Scientist: The site is chemically mixed. Acidic side chains sit beside an exposed tryptophan and isoleucine, with polar strands and an arginine further along, so a binder needs positive charge, aromatic surface and hydrogen bonds, each in its place. The target is a 2Fe-2S iron-sulfur cluster-binding protein from an unclassified Microbulbifer, and the binder is an antibody Fv.

Target sequence: MEIQVKTREGESQSIEVESGSNLMQVLSEDFDVAGTCGGSASCGTCHIYLNATWTQILGEQTEDESYMLEALADMVEVRPGSRLACQITLCEEHCGLQLELAPEV

Starting antibody, heavy and light chains: VH: QVQLQQSGAELVRPGTSVKVSCKASGYTSDKYFMQWIKQRPGQGLEWIGVIYFFSGKSDYNANFKGKATLTADKSSSIVYMQLSSLTSDDSAVYFCARPKDQIESYLDYWGQGTTLTVSS VL: DVVMTQTPLSLPVSLGDQASISCSSSQSEDEYLLFPDYHWYLQKPGQSPKLLIYKVSNRASGVPDRFSGSGSGTYFTLKISRVEAEDLGVYFCSQSDSYRNTFGGGTKLEIK

Colleague: Numbering runs sequentially along each chain. Everything here about structure or binding is a computer prediction, not a laboratory measurement.

Scientist: Start with heavy-chain F54 in CDR-H2, which lies against target E92 and E93. What does F54Y do?

Colleague: Predicted binding is essentially unchanged, so the starting antibody remains the best design so far. Y54 keeps its contact with target E93 but loses the one with E92, while heavy-chain Y52 gains a hydrogen bond to the backbone of E93. The ring is kept, which probably explains why so little changes.

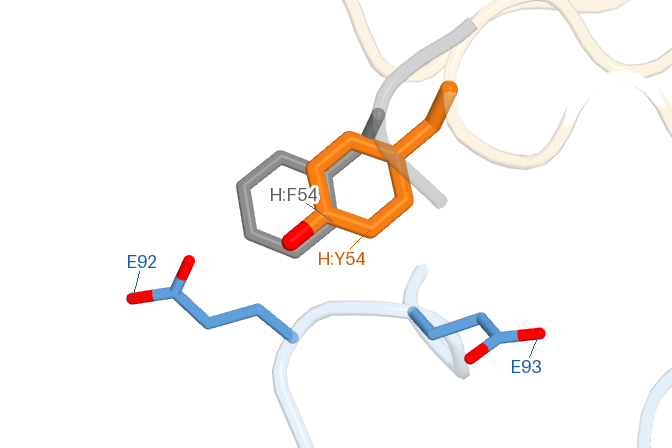
Heavy-chain F54Y, with the old side chain in gray, the new one in orange and target E92 and E93 in blue. The close-ups each come from a single predicted structure, whose polar contacts are dashed; the text goes by what most predictions agree on, which may be fewer bonds.

Scientist: Light-chain F35, in CDR-L1, touches target Q4, K6 and Q98. What about a larger ring, F35W?

Colleague: Computed binding goes down, and the edit is dropped. The model gives no reliable placement for W35, so there are no new contacts to compare with the old ones. Tryptophan's extra bulk may suit this spot poorly.

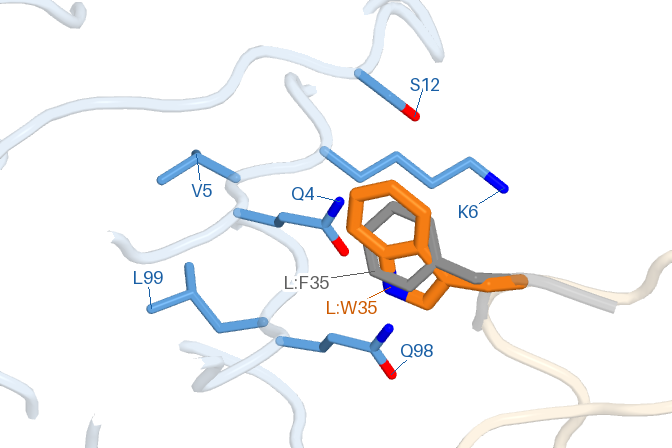
Light-chain F35W beside target residues including Q4, K6 and Q98.

Scientist: And a smaller, non-aromatic side chain there, F35L?

Colleague: Predicted affinity decreases here too, so F35 stays. Again the new side chain isn't placed reliably. With both the bigger ring and the ringless side chain losing, a phenyl-sized ring seems to suit target Q4, K6 and Q98, though that is an inference.

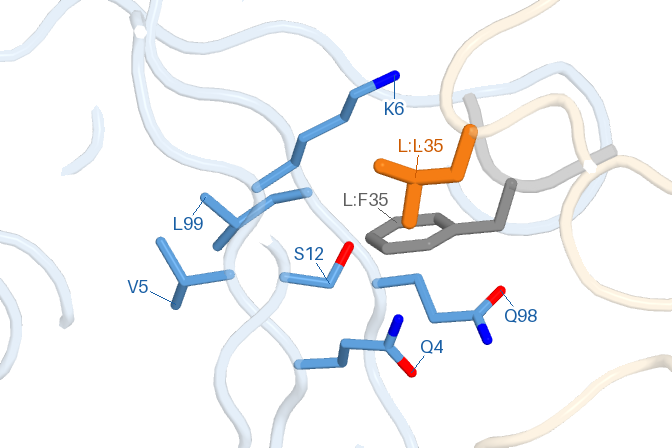
Light-chain F35L beside target residues including Q4, K6 and Q98.

Scientist: Light-chain D97, in CDR-L3, only grazes target N51. What does D97T do?

Colleague: It is predicted to diminish binding by a large margin, and D97 stays. The edit removes a negative charge, but so slight a contact doesn't explain so large a loss, and T97 has no dependable pose to examine.

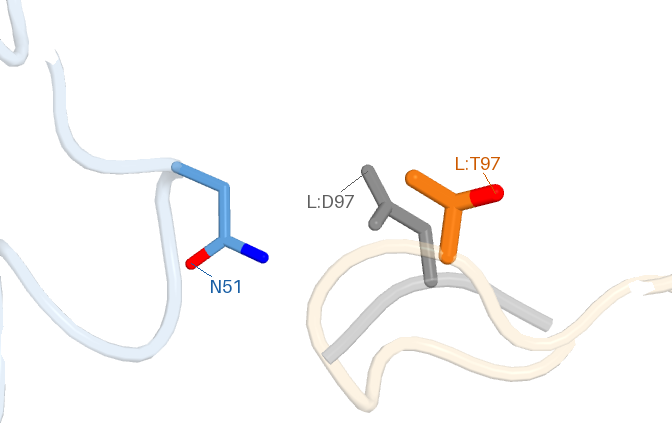
Light-chain D97T laid onto the earlier design's pose, near target N51.

Scientist: The next variant combines three edits: heavy-chain F33W and F54W, and light-chain D97S. F33 lies against target W54 and I57.

Colleague: Predicted affinity is far lower, and none of the three is kept. No edited residue has a reliable modelled contact. D97T already costs a lot by itself, so D97S is a plausible contributor, but this variant can't separate it from the two added tryptophans.

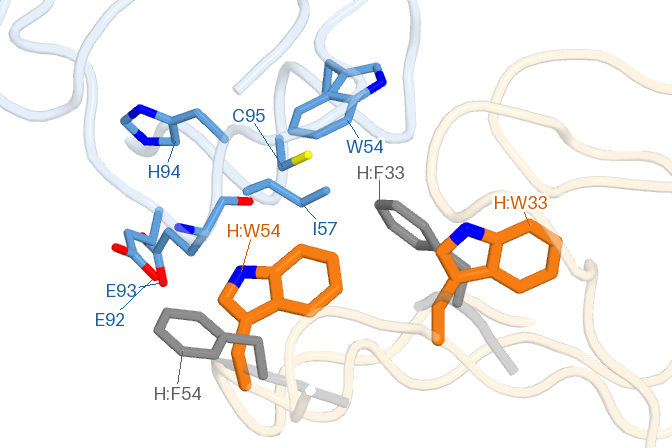
Heavy-chain F33W and F54W, with target residues including W54, I57, E92 and E93.

Scientist: Now heavy-chain F54Y with light-chain F35Y and Y99G. Y99, in CDR-L3, rests on target W54.

Colleague: Predicted binding is greatly reduced, and the best design so far stands. F54Y is neutral alone, so suspicion falls on F35Y, which puts a polar hydroxyl on the ring, or Y99G, which removes a ring, or the pair together. The model doesn't place the new side chains well enough to say which.

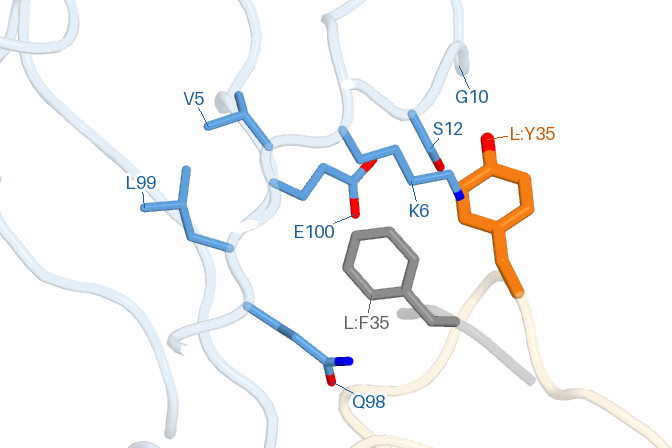
Light-chain F35Y laid onto the earlier design's pose, with target residues including K6, S12 and Q98.

Scientist: What about F54Y with heavy-chain I103W and light-chain L34N? I103, in CDR-H3, touches target Q4 and makes a backbone hydrogen bond to Q98. L34, in CDR-L1, reaches Y49, L50, N51, L99 and E100, and its backbone bonds to K6.

Colleague: Computed binding goes down, and nothing carries forward. L34N swaps a greasy side chain for a polar one where target L50 and L99 offer greasy surface, which may hurt. I103W could equally be at fault, and no trustworthy new contacts settle it.

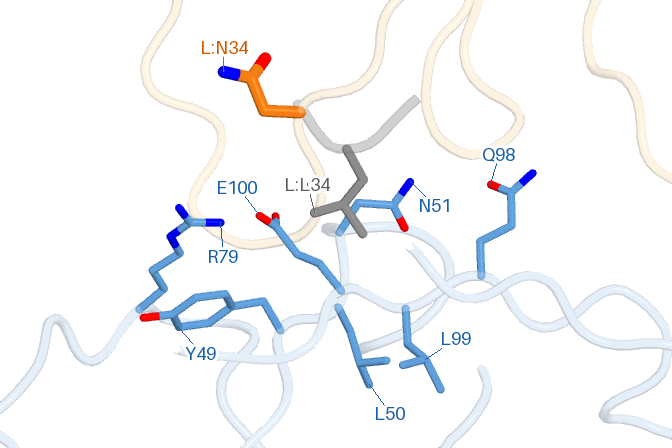
Light-chain L34N laid onto the earlier design's pose, with target residues including Y49, L50, N51 and L99.

Scientist: Heavy-chain K57, in CDR-H2, forms a salt bridge with target E93, and its side chain hydrogen-bonds to the backbone of I57. Does K57F keep enough?

Colleague: No, predicted affinity is lower and K57 stays. Phenylalanine could still offer I57 a hydrophobic surface, but it has no charge to pair with E93, which probably accounts for some of the loss. Its own pose is uncertain.

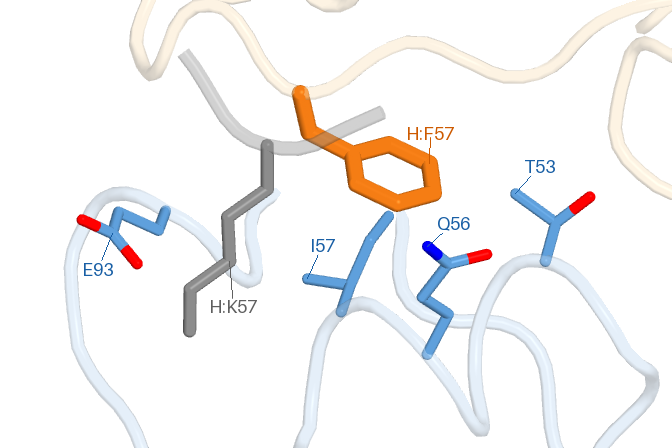
Heavy-chain K57F near target T53, Q56, I57 and E93.

Scientist: Then add positive charge: heavy-chain Y52R, also in CDR-H2. Y52 touches target E93, and its side chain bonds to the backbone of E92.

Colleague: Predicted binding is much reduced, so Y52 stays. Arginine's charge ought to suit two glutamates, yet that isn't enough here. Losing the aromatic ring may matter more, but without a confident placement for R52 the cause remains open.

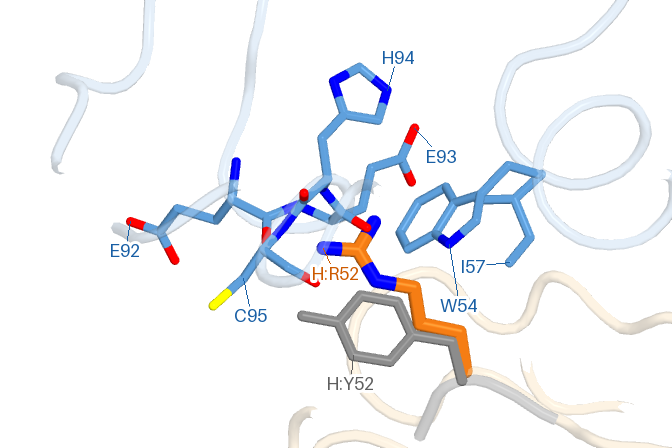
Heavy-chain Y52R laid onto the earlier design's pose, with target residues including W54, I57, E92 and E93.

Scientist: Next, heavy-chain F54Y and I103L with light-chain Y99G.

Colleague: This variant is predicted to boost binding, and all three edits carry forward in a new best design so far. Y54 touches both E92 and E93. L103 trades I103's contacts with Q4 and Q98 for E2 and G96, and G99 gives up the contact with W54. Elsewhere, heavy-chain F33 reaches T53, the Y52 side chain bonds to the backbone of C95, and the D97 backbone bonds to N51. F54Y is neutral alone, so the gain probably involves I103L, Y99G or the combination, and can't be assigned further.

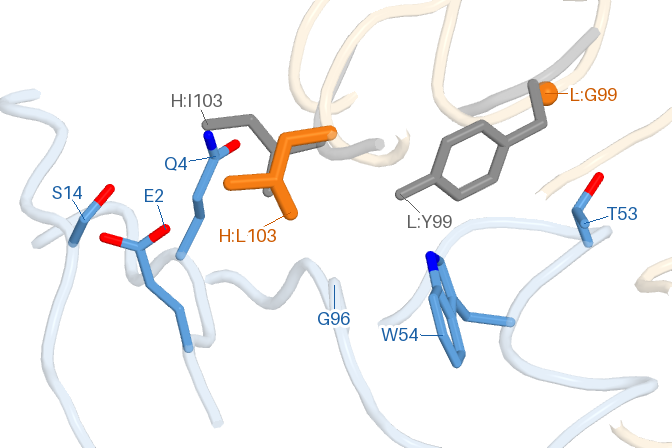
Heavy-chain I103L and light-chain Y99G, with target residues including E2, Q4, W54 and G96.

Scientist: From that design, take heavy-chain S58, a CDR-H2 residue that only brushes target Q56. What does S58N do?

Colleague: Predicted affinity decreases, and S58 is retained. N58 meets Q56 just as lightly, and light-chain F35 even gains a contact with S12. The contacts don't explain the loss.

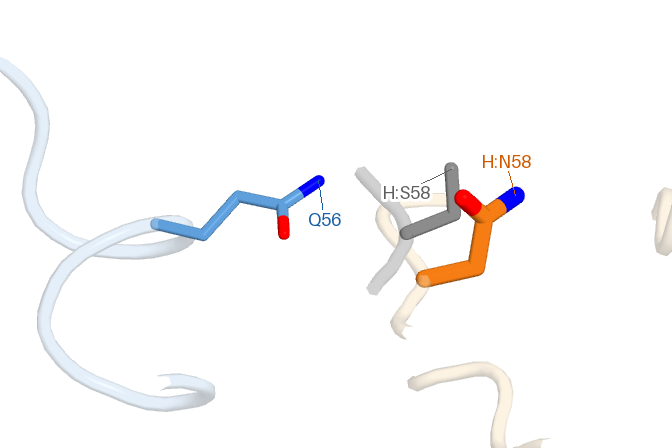
Heavy-chain S58N near target Q56.

Scientist: Would a large aromatic do more there, as S58Y?

Colleague: It also lowers predicted binding, and S58 stays. Y58 still only skims Q56, and F35 again gains S12. This time there are losses nearby: the K57 salt bridge with E93, light-chain Y32's contact with P80 and L34's contact with Y49. Tyrosine's bulk may disturb its neighbors.

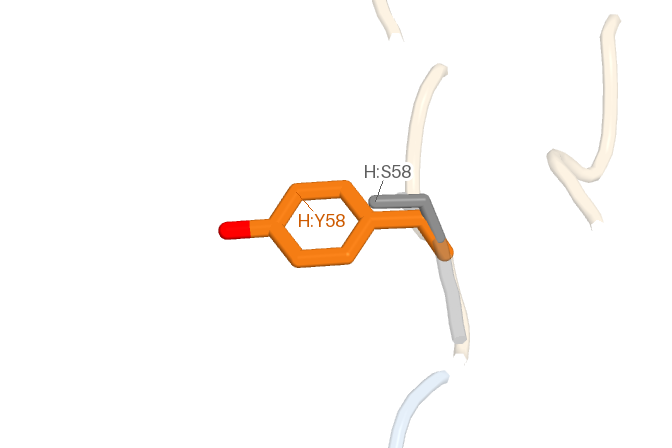
Heavy-chain S58Y, with no target residue close enough to be drawn.

Scientist: Another triple: heavy-chain K57V and D59S, with light-chain Y32E. D59, in CDR-H2, hydrogen-bonds to target T53 and touches Q56; Y32, in CDR-L1, covers R79 and P80.

Colleague: Computed binding falls, and all three are dropped. E32 does gain a salt bridge with R79, but it sits near E77, a like charge. V57 still touches I57 yet loses the salt bridge with E93, and S59 loses its bond to T53. Lost charge and polarity probably outweigh the new pairing, although the edits can't be ranked.

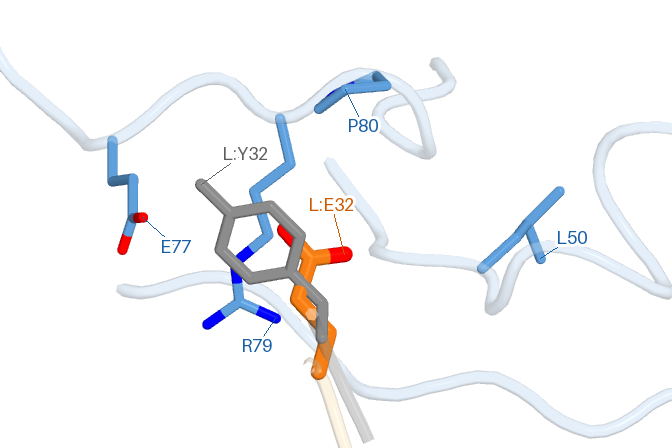
Light-chain Y32E with target L50, E77, R79 and P80.

Scientist: What about a subtler swap, light-chain L34M?

Colleague: Predicted binding is reduced, and L34 stays. M34 keeps every contact L34 had, including the backbone bond to K6. Y32 gains hydrogen bonds to R79 and E100 but loses P80, and the D97 backbone loses its bond to N51. That mixed picture doesn't clearly account for the result.

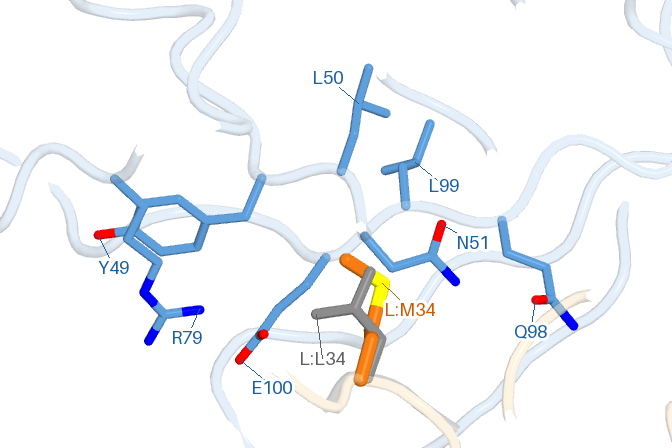
Light-chain L34M with target residues including Y49, L50, N51 and L99.

Scientist: Light-chain S98, in CDR-L3, hydrogen-bonds to target N51 and Q98, and its backbone bonds to T53. What happens with S98G?

Colleague: Predicted affinity increases by a wide margin, and S98G joins the best design so far. G98 itself only grazes N51, T53 and Q98. But the D97 side chain now bonds to N51, in place of its backbone, and the G99 backbone bonds to T53. L34 loses Y49. Removing the small side chain may let its neighbors take over, though that is an inference.

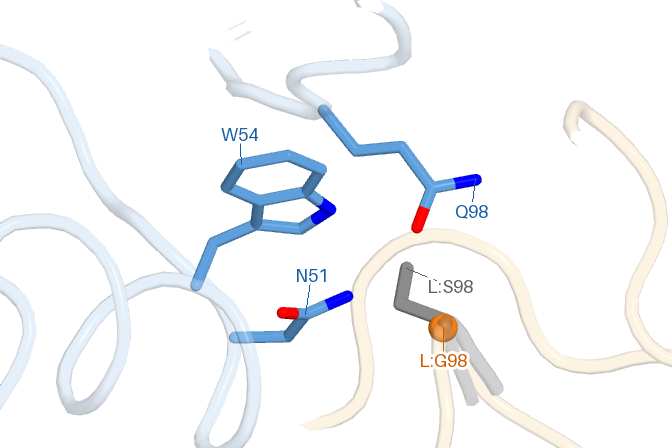
Light-chain S98G near target N51, W54 and Q98.

Scientist: And heavy-chain V50L? V50, in CDR-H2, just reaches target T53.

Colleague: Predicted binding is improved, and V50L is kept. L50 lightly touches I57 as well as T53, while heavy-chain F33 loses its contact with I57. Leucine's slightly larger greasy side chain may suit I57, but the contact change is small.

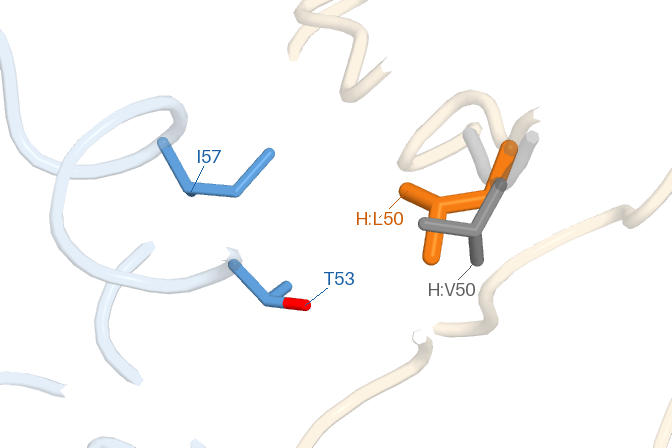
Heavy-chain V50L near target T53 and I57.

Scientist: Which design stands at the end?

Colleague: The last one. It carries heavy-chain V50L, F54Y and I103L with light-chain S98G and Y99G, and its predicted affinity is far higher than the starting antibody's.

Final antibody, heavy and light chains: VH: QVQLQQSGAELVRPGTSVKVSCKASGYTSDKYFMQWIKQRPGQGLEWIGLIYFYSGKSDYNANFKGKATLTADKSSSIVYMQLSSLTSDDSAVYFCARPKDQLESYLDYWGQGTTLTVSS VL: DVVMTQTPLSLPVSLGDQASISCSSSQSEDEYLLFPDYHWYLQKPGQSPKLLIYKVSNRASGVPDRFSGSGSGTYFTLKISRVEAEDLGVYFCSQSDGGRNTFGGGTKLEIK

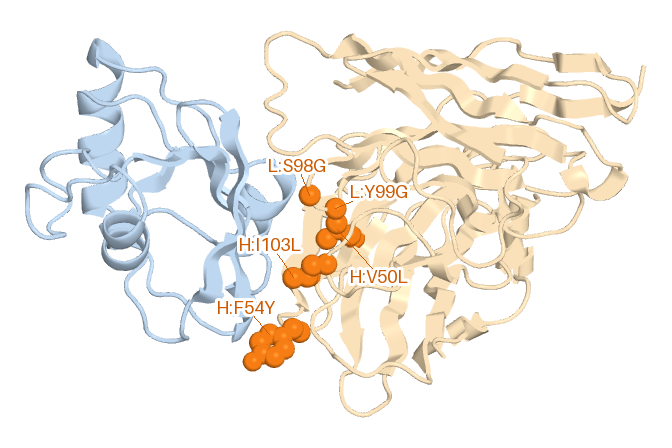
The whole final complex, with the target in pale blue, the binder in pale orange and the side chains that differ from the start as orange spheres.

Scientist: So what does this target want from a binder?

Colleague: On the heavy chain, the predictions favor lysine at 57, to pair with target E93. K31 pairs with E92 in the model, though no variant tests it. Positive charge isn't welcome everywhere: position 52 favors tyrosine over arginine. Position 54 accepts phenylalanine or tyrosine, position 50 favors leucine over valine, and position 58 favors a small serine, for reasons the contacts leave unclear.

On the light chain, keep phenylalanine at 35, leucine at 34 and aspartate at 97. Glycine at 98 brings the clearest large gain from a single edit.

Scientist: And where is the evidence weaker?

Colleague: Leucine at heavy-chain 103 and glycine at light-chain 99 arrive together, so their separate worth is unknown. D59 and Y32 make sensible contacts, but are only replaced alongside K57. The predictions advise against losing the charge at K57, resizing F35 or replacing D97, and against judging an edit by its contact count: S98G gives up its own hydrogen bonds and still comes out well ahead.